# Designing a minibinder for a DUF6922 protein

The target is a DUF6922 domain-containing protein from the Microgenomates group.

Target sequence: MANKLPRRFAKYFWDVDPKKIDLVVNDDYVIKRMLDLSETSGIKWLLKRYGVAKIKQVLRHSRGIKRKTAWFWMNVLNLPKEEIKCLRTPYQSTPFGV

Starting binder: PSRLDRLREEAFRRIRSFVSSEREARGFASYVIEILHAVTGDELARELPGPNLRAIYKASKFGENANNQ

Structure prediction before any mutation:
């Protein structure tokens, strides 16, 4: 189905029920996970399903993508480092108090 | 040979400048050309344009042990 994750990619989403993933509602989550973990067949699907413009948007603005993944896609997509939030400014992830 | 086959060979030769294993260089060349073609389509068709293959390699799974090439 157009809004359901193909079963062959379920292995990348071990922490959730992949049948509950909605490709429209959970687009940021799916894109980040696939960019981090997928091989070429998954990446080709991702580009076809969402388009390169949406993937660039997620890369530029999303928090929580791995820095190595962000470096990889920055170079592949030829994006300036300063446009990519997680590469430009380190996350301030220390919680206030305990 | 196909257009992509020619680009894979060109990528392979560039990658060999910083990857000594022929098997690894061919694997990465095939991987990276498939990705770049999926992203850029016809822009990749004539030549292997400006992507820094060394930087892509270092940030990829292939380059986990090759940080300064």
């Amino acid at each position: 189905m157009a809004n359901k994750l193909p079963r062959r990619f379920a292995k990348y989403f071990w922490d959730v029920d992949p049948k509950k993933i909605d490709l429209v509602v959970n687009d940021d989550y799916v894109i980040k996970r696939m960019l981090d973990l997928s091989e070429t067949s998954g990446i080709k699907w991702l580009l076809k399903r969402y388009g390169v413009a949406k993937i660039k948007q997620v890369l530029r603005h999303s928090r929580g993508i791995k820095r190595k993944t962000a470096w990889f896609w920055m170079n592949v997509l030829n994006l300036p480092k300063e446009e990519i939030k997680c590469l430009r400014t380190p996350y301030q992830s220390t919680p206030f108090g305990v | 040979p196909s257009r992509l086959d020619r680009l894979r060979e060109e990528a392979f030769r560039r990658i060999r400048s910083f990857v000594s294993s022929e098997r690894e260089a061919r694997g990465f060349a095939s991987y990276v050309i498939e990705i770049l073609h999926a992203v850029t389509g016809d822009e990749l068709a004539r030549e292997l344009p400006g992507p820094n293959l060394r930087a892509i390699y270092k940030a990829s799974k292939f380059g986990e042990n090759a940080n300064n090439q």

All structures and outcomes here are computed predictions, untested by experiment.

## Tyr31→Val + Lys61→Val

Q: The binder's Tyr31, in helix 2, rests against target Thr40 and Phe72, while its loop residue Lys61 grazes target Leu37. Does this variant bind more tightly than the starting design?

A: No, less tightly, by prediction. Val31 loses target Phe72 and only brushes Thr40, probably for lack of reach, and Val61 grazes target Lys68. The start remains our working design.

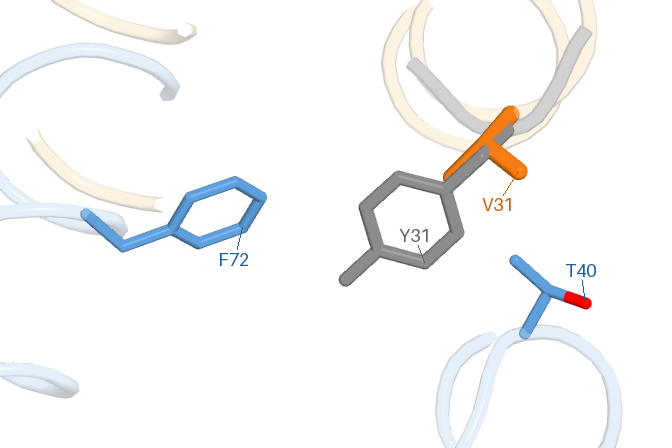
Tyr31→Val beside target Thr40 and Phe72, with the old side chain gray, the new one orange and target residues blue. Only one of the repeated predictions is pictured each time, with dashes for its possible hydrogen bonds; only those that persist from model to model count as bonds in the text.

## Ile56→Leu + Ala59→Gly + Lys61→Pro

Q: In helix 4, just before Lys61's loop, Ile56 contacts target Phe72, Asn75 and Val76, and Ala59 meets Trp71 and Phe72. Do these mutations enhance binding?

A: No, predicted binding is greatly diminished. Leu56 keeps its partners, but Gly59 makes only faint contact and Pro61 nothing steady. Glycine and proline together may unsettle the helix end.

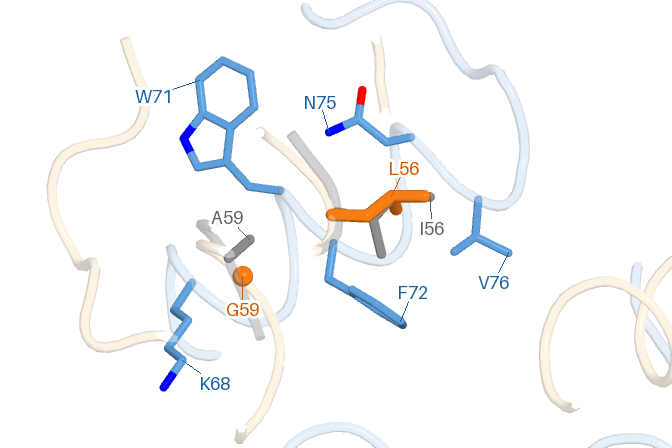
Ile56→Leu + Ala59→Gly beside target Trp71, Phe72, Asn75 and Val76.

## Glu34→Asp + Leu36→Glu + Glu64→Ser

Q: In helix 2, Glu34 hydrogen-bonds to target Thr40 and forms a salt bridge with Lys44, while Leu36 touches target Val76. Glu64, in helix 5, grazes target Lys68. Is this variant a downgrade?

A: Yes, a large predicted downgrade, with no reliable bound arrangement. Shortening one side chain and charging a hydrophobic contact could both contribute.

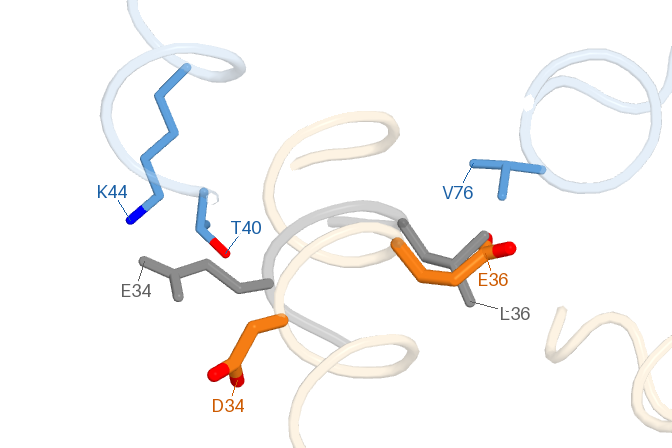
Glu34→Asp + Leu36→Glu beside target Thr40, Lys44 and Val76.

## Leu36→Phe + Lys61→Glu

Q: Leu36 leans on target Val76, and Lys61 hardly reaches the target. Do these mutations weaken or strengthen the association?

A: They are predicted to weaken it. Phe36 still meets Val76, Glu61 has no lasting partner, and binder Ile35 leaves target Thr40. The bulkier ring may nudge helix 2.

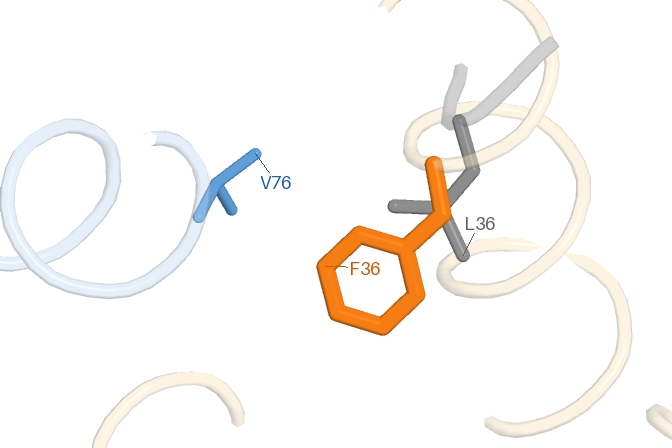
Leu36→Phe beside target Val76.

## Tyr31→Met + Ala38→Asp

Q: Tyr31 spans target Thr40 and Phe72, while Ala38, on the same helix, skims target Lys44 and Leu47. Does this variant bind more tightly?

A: No, far less tightly in the model. Asp38 gains a salt bridge to target Lys44, but Met31 loses Phe72 and binder Ile35 loses target Thr40 and Val76. The charge pair apparently cannot repay the lost packing.

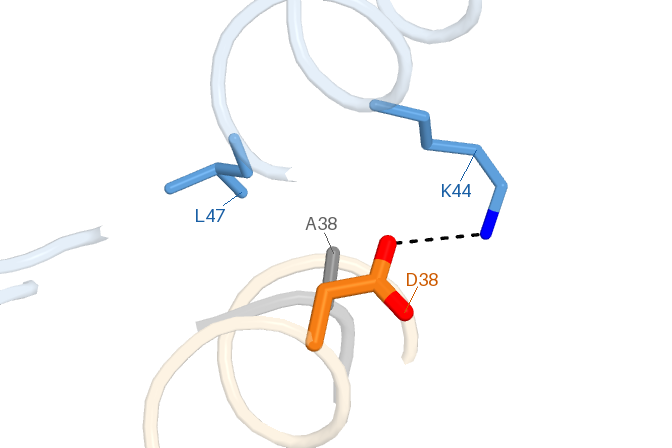
Ala38→Asp beside target Lys44 and Leu47.

## Tyr31→Phe + Ile56→Thr

Q: Both original residues touch target Phe72, and Ile56 also covers Asn75 and Val76. Is binding enhanced?

A: No, computed binding is sharply diminished. Phe31 preserves the ring's contacts, whereas Thr56 keeps only Phe72. The smaller, polar threonine is the likelier cause, though neither mutation is tested alone.

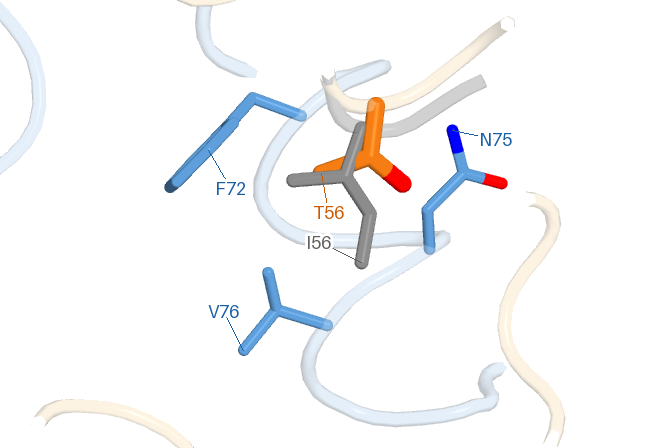
Ile56→Thr beside target Phe72, Asn75 and Val76.

## Thr40→Tyr + Ala59→Gly

Q: The binder's own Thr40, in helix 2, has no stable target contact, and Ala59 sits against target Trp71 and Phe72. Should we consider this variant a downgrade?

A: No, a predicted upgrade, and it becomes the working design. Tyr40 hydrogen-bonds to the backbone of target Val76. Gly59 touches only lightly, but binder Ala55 gains a backbone hydrogen bond to target Trp71 and contact with Asn75. Tyrosine's reach may add an anchor while glycine lets helix 4 settle.

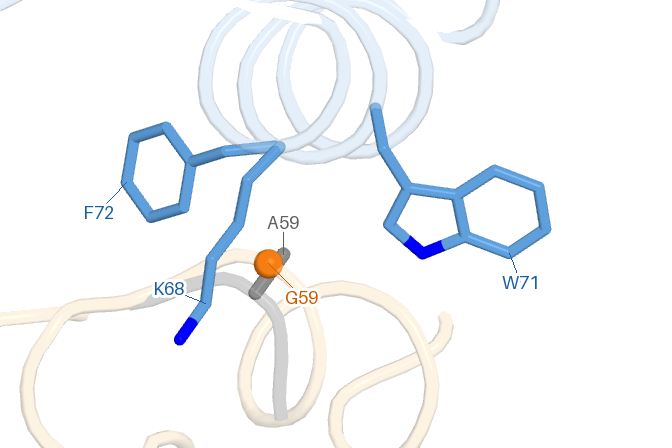
Ala59→Gly beside target Lys68, Trp71 and Phe72.

## Leu36→Met + Gly59→Trp + Ser60→Phe

Q: Leu36 meets target Val76, and Gly59 skims Lys68, Trp71 and Phe72. The binder's loop residue Ser60 rests on Phe72 and hydrogen-bonds through its backbone to Lys68. Does the association weaken or strengthen?

A: It weakens greatly in the prediction. Trp59 lies against target Lys68 and Trp71, but Phe60 loses the hydrogen bond and Met36 scarcely reaches Val76. Adjacent large rings may crowd this edge.

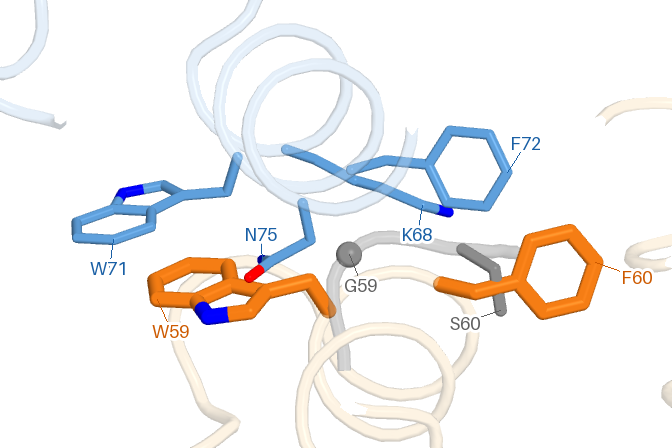
Gly59→Trp + Ser60→Phe beside target Lys68, Trp71 and Phe72.

## Ile35→Thr + Ile56→Gln + Gly59→Trp

Q: Ile35, in helix 2, nestles among target Thr40, Ile43, Trp73 and Val76. Ile56 covers target Phe72, Asn75 and Val76, with Gly59 touching lightly nearby. Does this variant bind more tightly?

A: No, predicted binding is much looser. Thr35 loses target Thr40 and Ile43, and Gln56 keeps only Phe72. Although Trp59 adds packing, polar replacements probably suit this largely hydrophobic patch poorly.

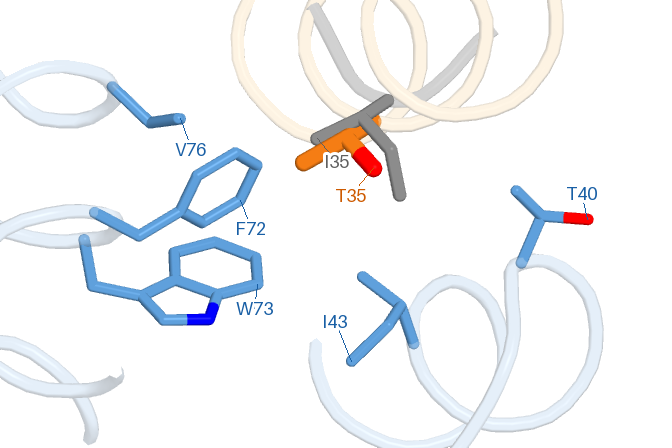
Ile35→Thr beside target Thr40, Ile43, Trp73 and Val76.

## Ile56→Arg + Gly63→Lys + Glu64→Tyr

Q: Ile56 occupies that same patch, loop residue Gly63 has no steady partner, and Glu64 brushes target Lys68. Is binding enhanced?

A: No, it is predicted to be greatly diminished, and the binder cannot be placed with confidence. Arginine may be too long and charged for the patch, and added positive charge could repel target Lys68.

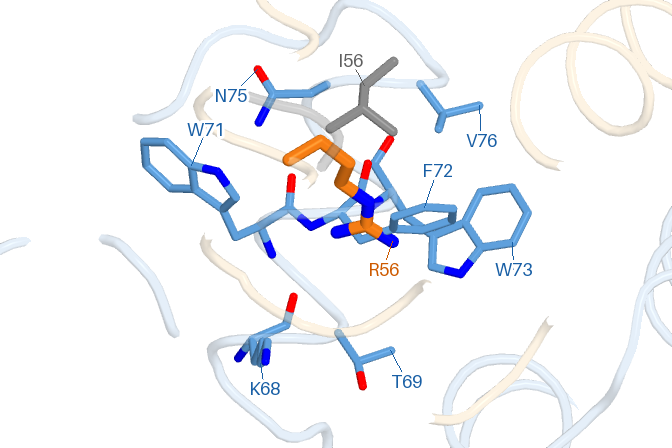
Ile56→Arg, laid onto the earlier design's pose, beside target Phe72, Asn75 and Val76.

## Tyr40→Glu + Lys58→Arg

Q: Tyr40 bonds to the backbone of target Val76, and Lys58, in helix 4, grazes target Lys68 and Trp71. Is this a downgrade?

A: Yes, a predicted downgrade. Glu40 loses the bond, Arg58 only brushes Lys68, and binder Ser60 loses its hydrogen bond too. Charged glutamate cannot donate to a backbone carbonyl as tyrosine can, which may explain part of the decline.

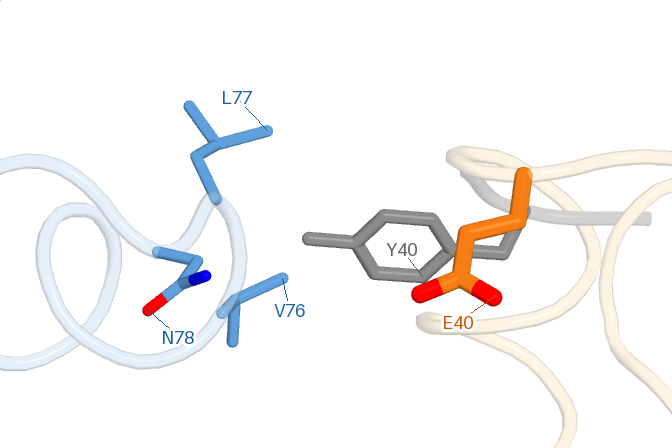
Tyr40→Glu beside target Val76, Leu77 and Asn78.

## Glu34→Asp + Val39→Leu + Ile56→Leu

Q: Glu34 holds target Thr40 and Lys44, Val39 in helix 2 meets target Leu47 and Leu77, and Ile56 covers the Phe72 patch. Do these conservative mutations weaken or strengthen the association?

A: They weaken the modelled association greatly. Both leucines keep their partners, but Asp34 loses the hydrogen bond and salt bridge, and binder Ile35 loses some packing. Aspartate seems one carbon too short.

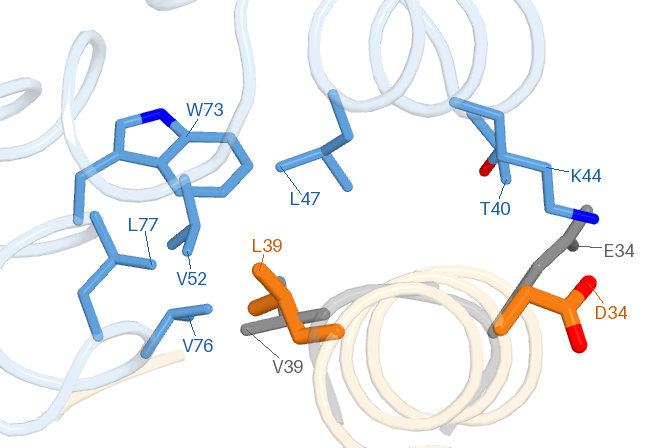
Glu34→Asp + Val39→Leu beside target Thr40, Lys44, Leu47 and Leu77.

## Leu36→Met + Ala55→Leu + Ile56→Gln

Q: Leu36 and Ile56 share target Val76, while Ala55, in helix 4, engages target Trp71 and Asn75. Does this variant bind more tightly?

A: No, far less tightly, by prediction. The binder shifts, and although Met36 keeps Val76, Gln56 loses it. Leu55 touches Trp71 without the hydrogen bond. Extra bulk and polarity may together displace helix 4.

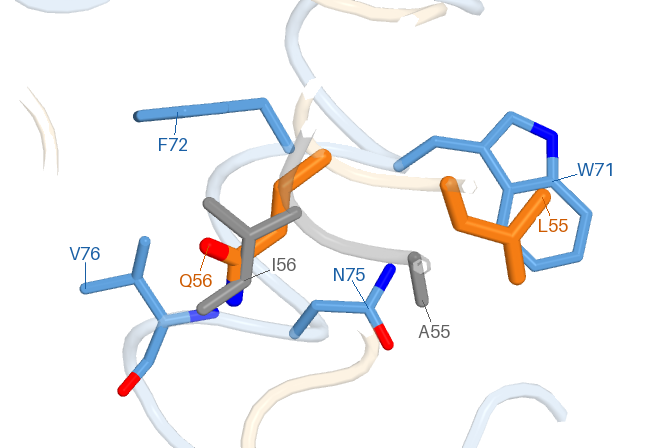
Ala55→Leu + Ile56→Gln beside target Trp71, Phe72, Asn75 and Val76.

## Ile35→Gln + Tyr40→Val + Ala55→Val

Q: Ile35 fills the hydrophobic centre, while Tyr40 and Ala55 hydrogen-bond to target Val76 and Trp71, respectively. Is binding enhanced?

A: No, expected binding falls steeply, and no trustworthy complex emerges. Burying a polar amide and removing tyrosine's hydroxyl are plausible costs.

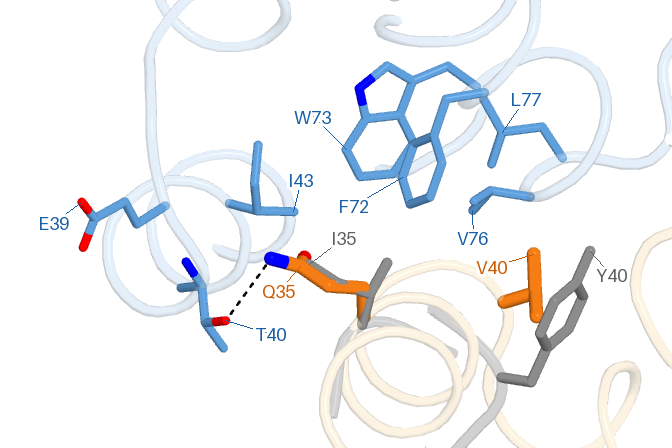
Ile35→Gln + Tyr40→Val beside target Ile43, Trp73, Val76 and Leu77.

## Pro1→Gln + Ala55→Asn + Asn65→Pro

Q: Neither terminal Pro1 nor Asn65, in helix 5, steadily touches the target, but Ala55 meets target Trp71 and Asn75. Is this variant a downgrade?

A: No, essentially a lateral move in the prediction, so the working design stays. Asn55 loses the bond to Trp71, while binder Asn52 bonds to target Asn75 and binder Glu64 pairs with target Lys68. Gains and losses may cancel.

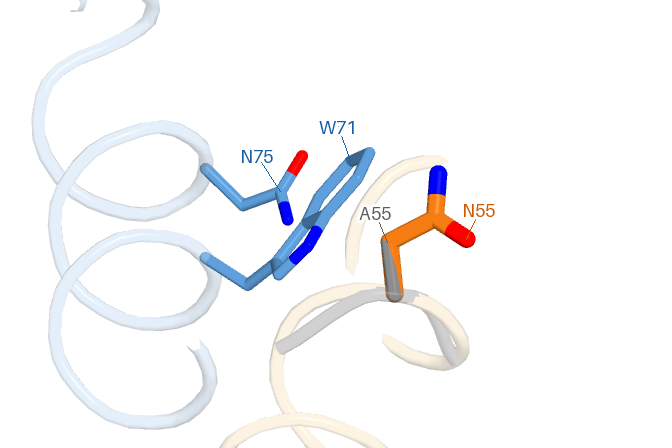
Ala55→Asn beside target Trp71 and Asn75.

## Tyr31→Ser + Ser60→His

Q: Tyr31 and Ser60 share target Phe72 and also engage Thr40 and Lys68, respectively. Does this variant weaken or strengthen the association?

A: It is predicted to weaken it. Ser31 loses Phe72, His60 loses the backbone bond, and binder Glu34 and Ile35 shed contacts. The ring at binder position 31 probably helps seat its neighbours.

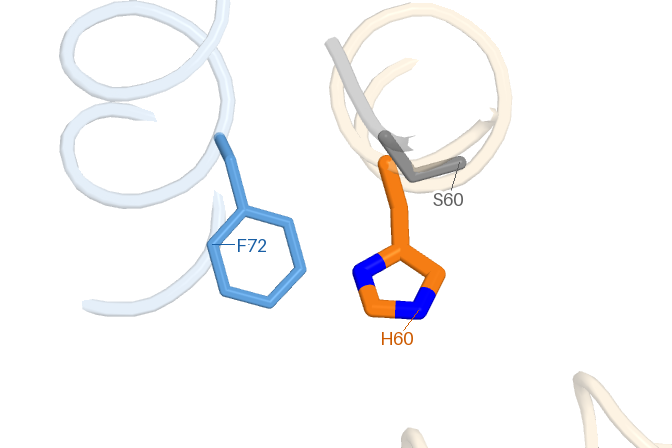
Ser60→His beside target Phe72.

## Glu47→Leu + Pro51→Phe + Ile56→Leu

Q: Glu47, in helix 3, and loop residue Pro51 lack steady target contacts, while Ile56 covers target Phe72, Asn75 and Val76. Does this variant bind more tightly?

A: Yes, more tightly by prediction, and it becomes the working design. Phe51 reaches target Val76, Leu56 keeps its partners, and binder Ile35 gains target Phe72. Leu47 stays unengaged. Broader hydrophobic coverage may explain the gain, though no mutation is isolated.

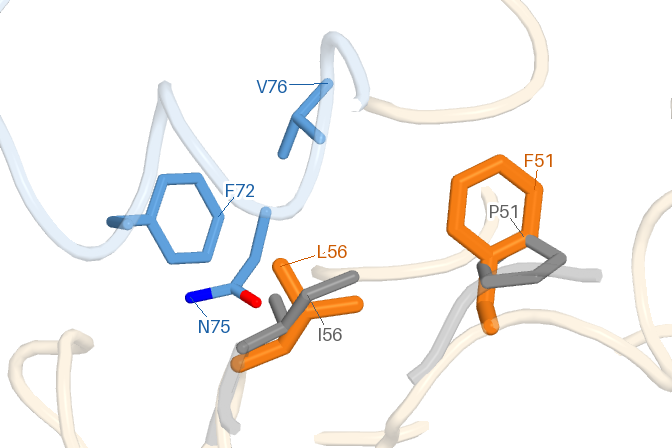
Pro51→Phe + Ile56→Leu beside target Phe72, Asn75 and Val76.

## Glu34→His + Leu36→Ile + Val39→Met

Q: Glu34 bonds to target Thr40 and Lys44, Leu36 touches target Val76, and Val39 touches target Leu47. Is binding enhanced?

A: No, modelled binding is greatly diminished. His34 loses both polar bonds, and Ile36 disengages. Met39 spreads onto target Trp73, Val76 and Leu77, perhaps crowding binder Ile35, which loses target Thr40 and Ile43.

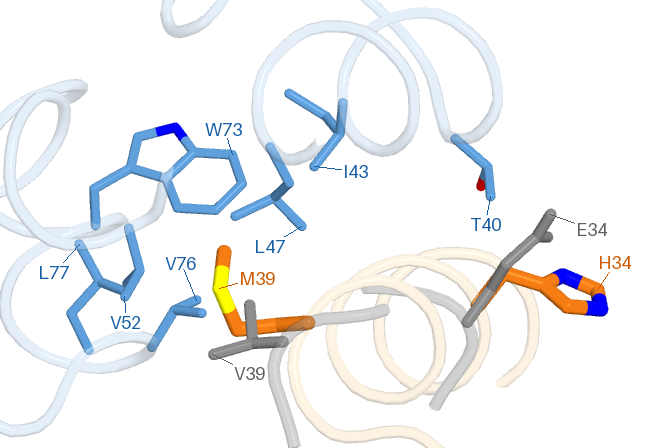
Glu34→His + Val39→Met beside target Thr40, Leu47, Trp73, Val76 and Leu77.

## What this target wants

The best design carries Thr40→Tyr + Glu47→Leu + Pro51→Phe + Ile56→Leu + Ala59→Gly. It is predicted to bind far better than the start, with a confidently modelled interface.

Final binder: PSRLDRLREEAFRRIRSFVSSEREARGFASYVIEILHAVYGDELARLLPGFNLRALYKGSKFGENANNQ

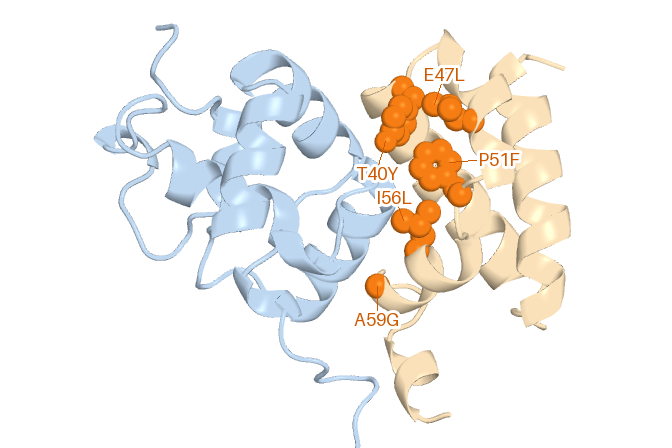
The final complex, with the target pale blue, the binder pale orange and side chains that differ from the start as orange spheres.

The predictions favor hydrophobic coverage around target Phe72, Trp73 and Val76. The binder supplies it with an aromatic ring at 31, isoleucine at 35, leucine at 36, phenylalanine at 51 and leucine or isoleucine at 56, while a compact Val39 meets target Leu47.

Around that centre, they favor binder side chains long enough to make polar bonds: Glu34 to target Thr40 and Lys44, and Tyr40 to the backbone of target Val76. Small residues at binder positions 55, 59 and 60 appear to leave room for backbone bonds to target Trp71 and Lys68.

Because the mutations come in groups, the cautions are inferences. The predictions disfavor polar residues at binder positions 35 and 56, a shorter acid at 34, loss of the ring at 31, and bulky rings at 59 and 60.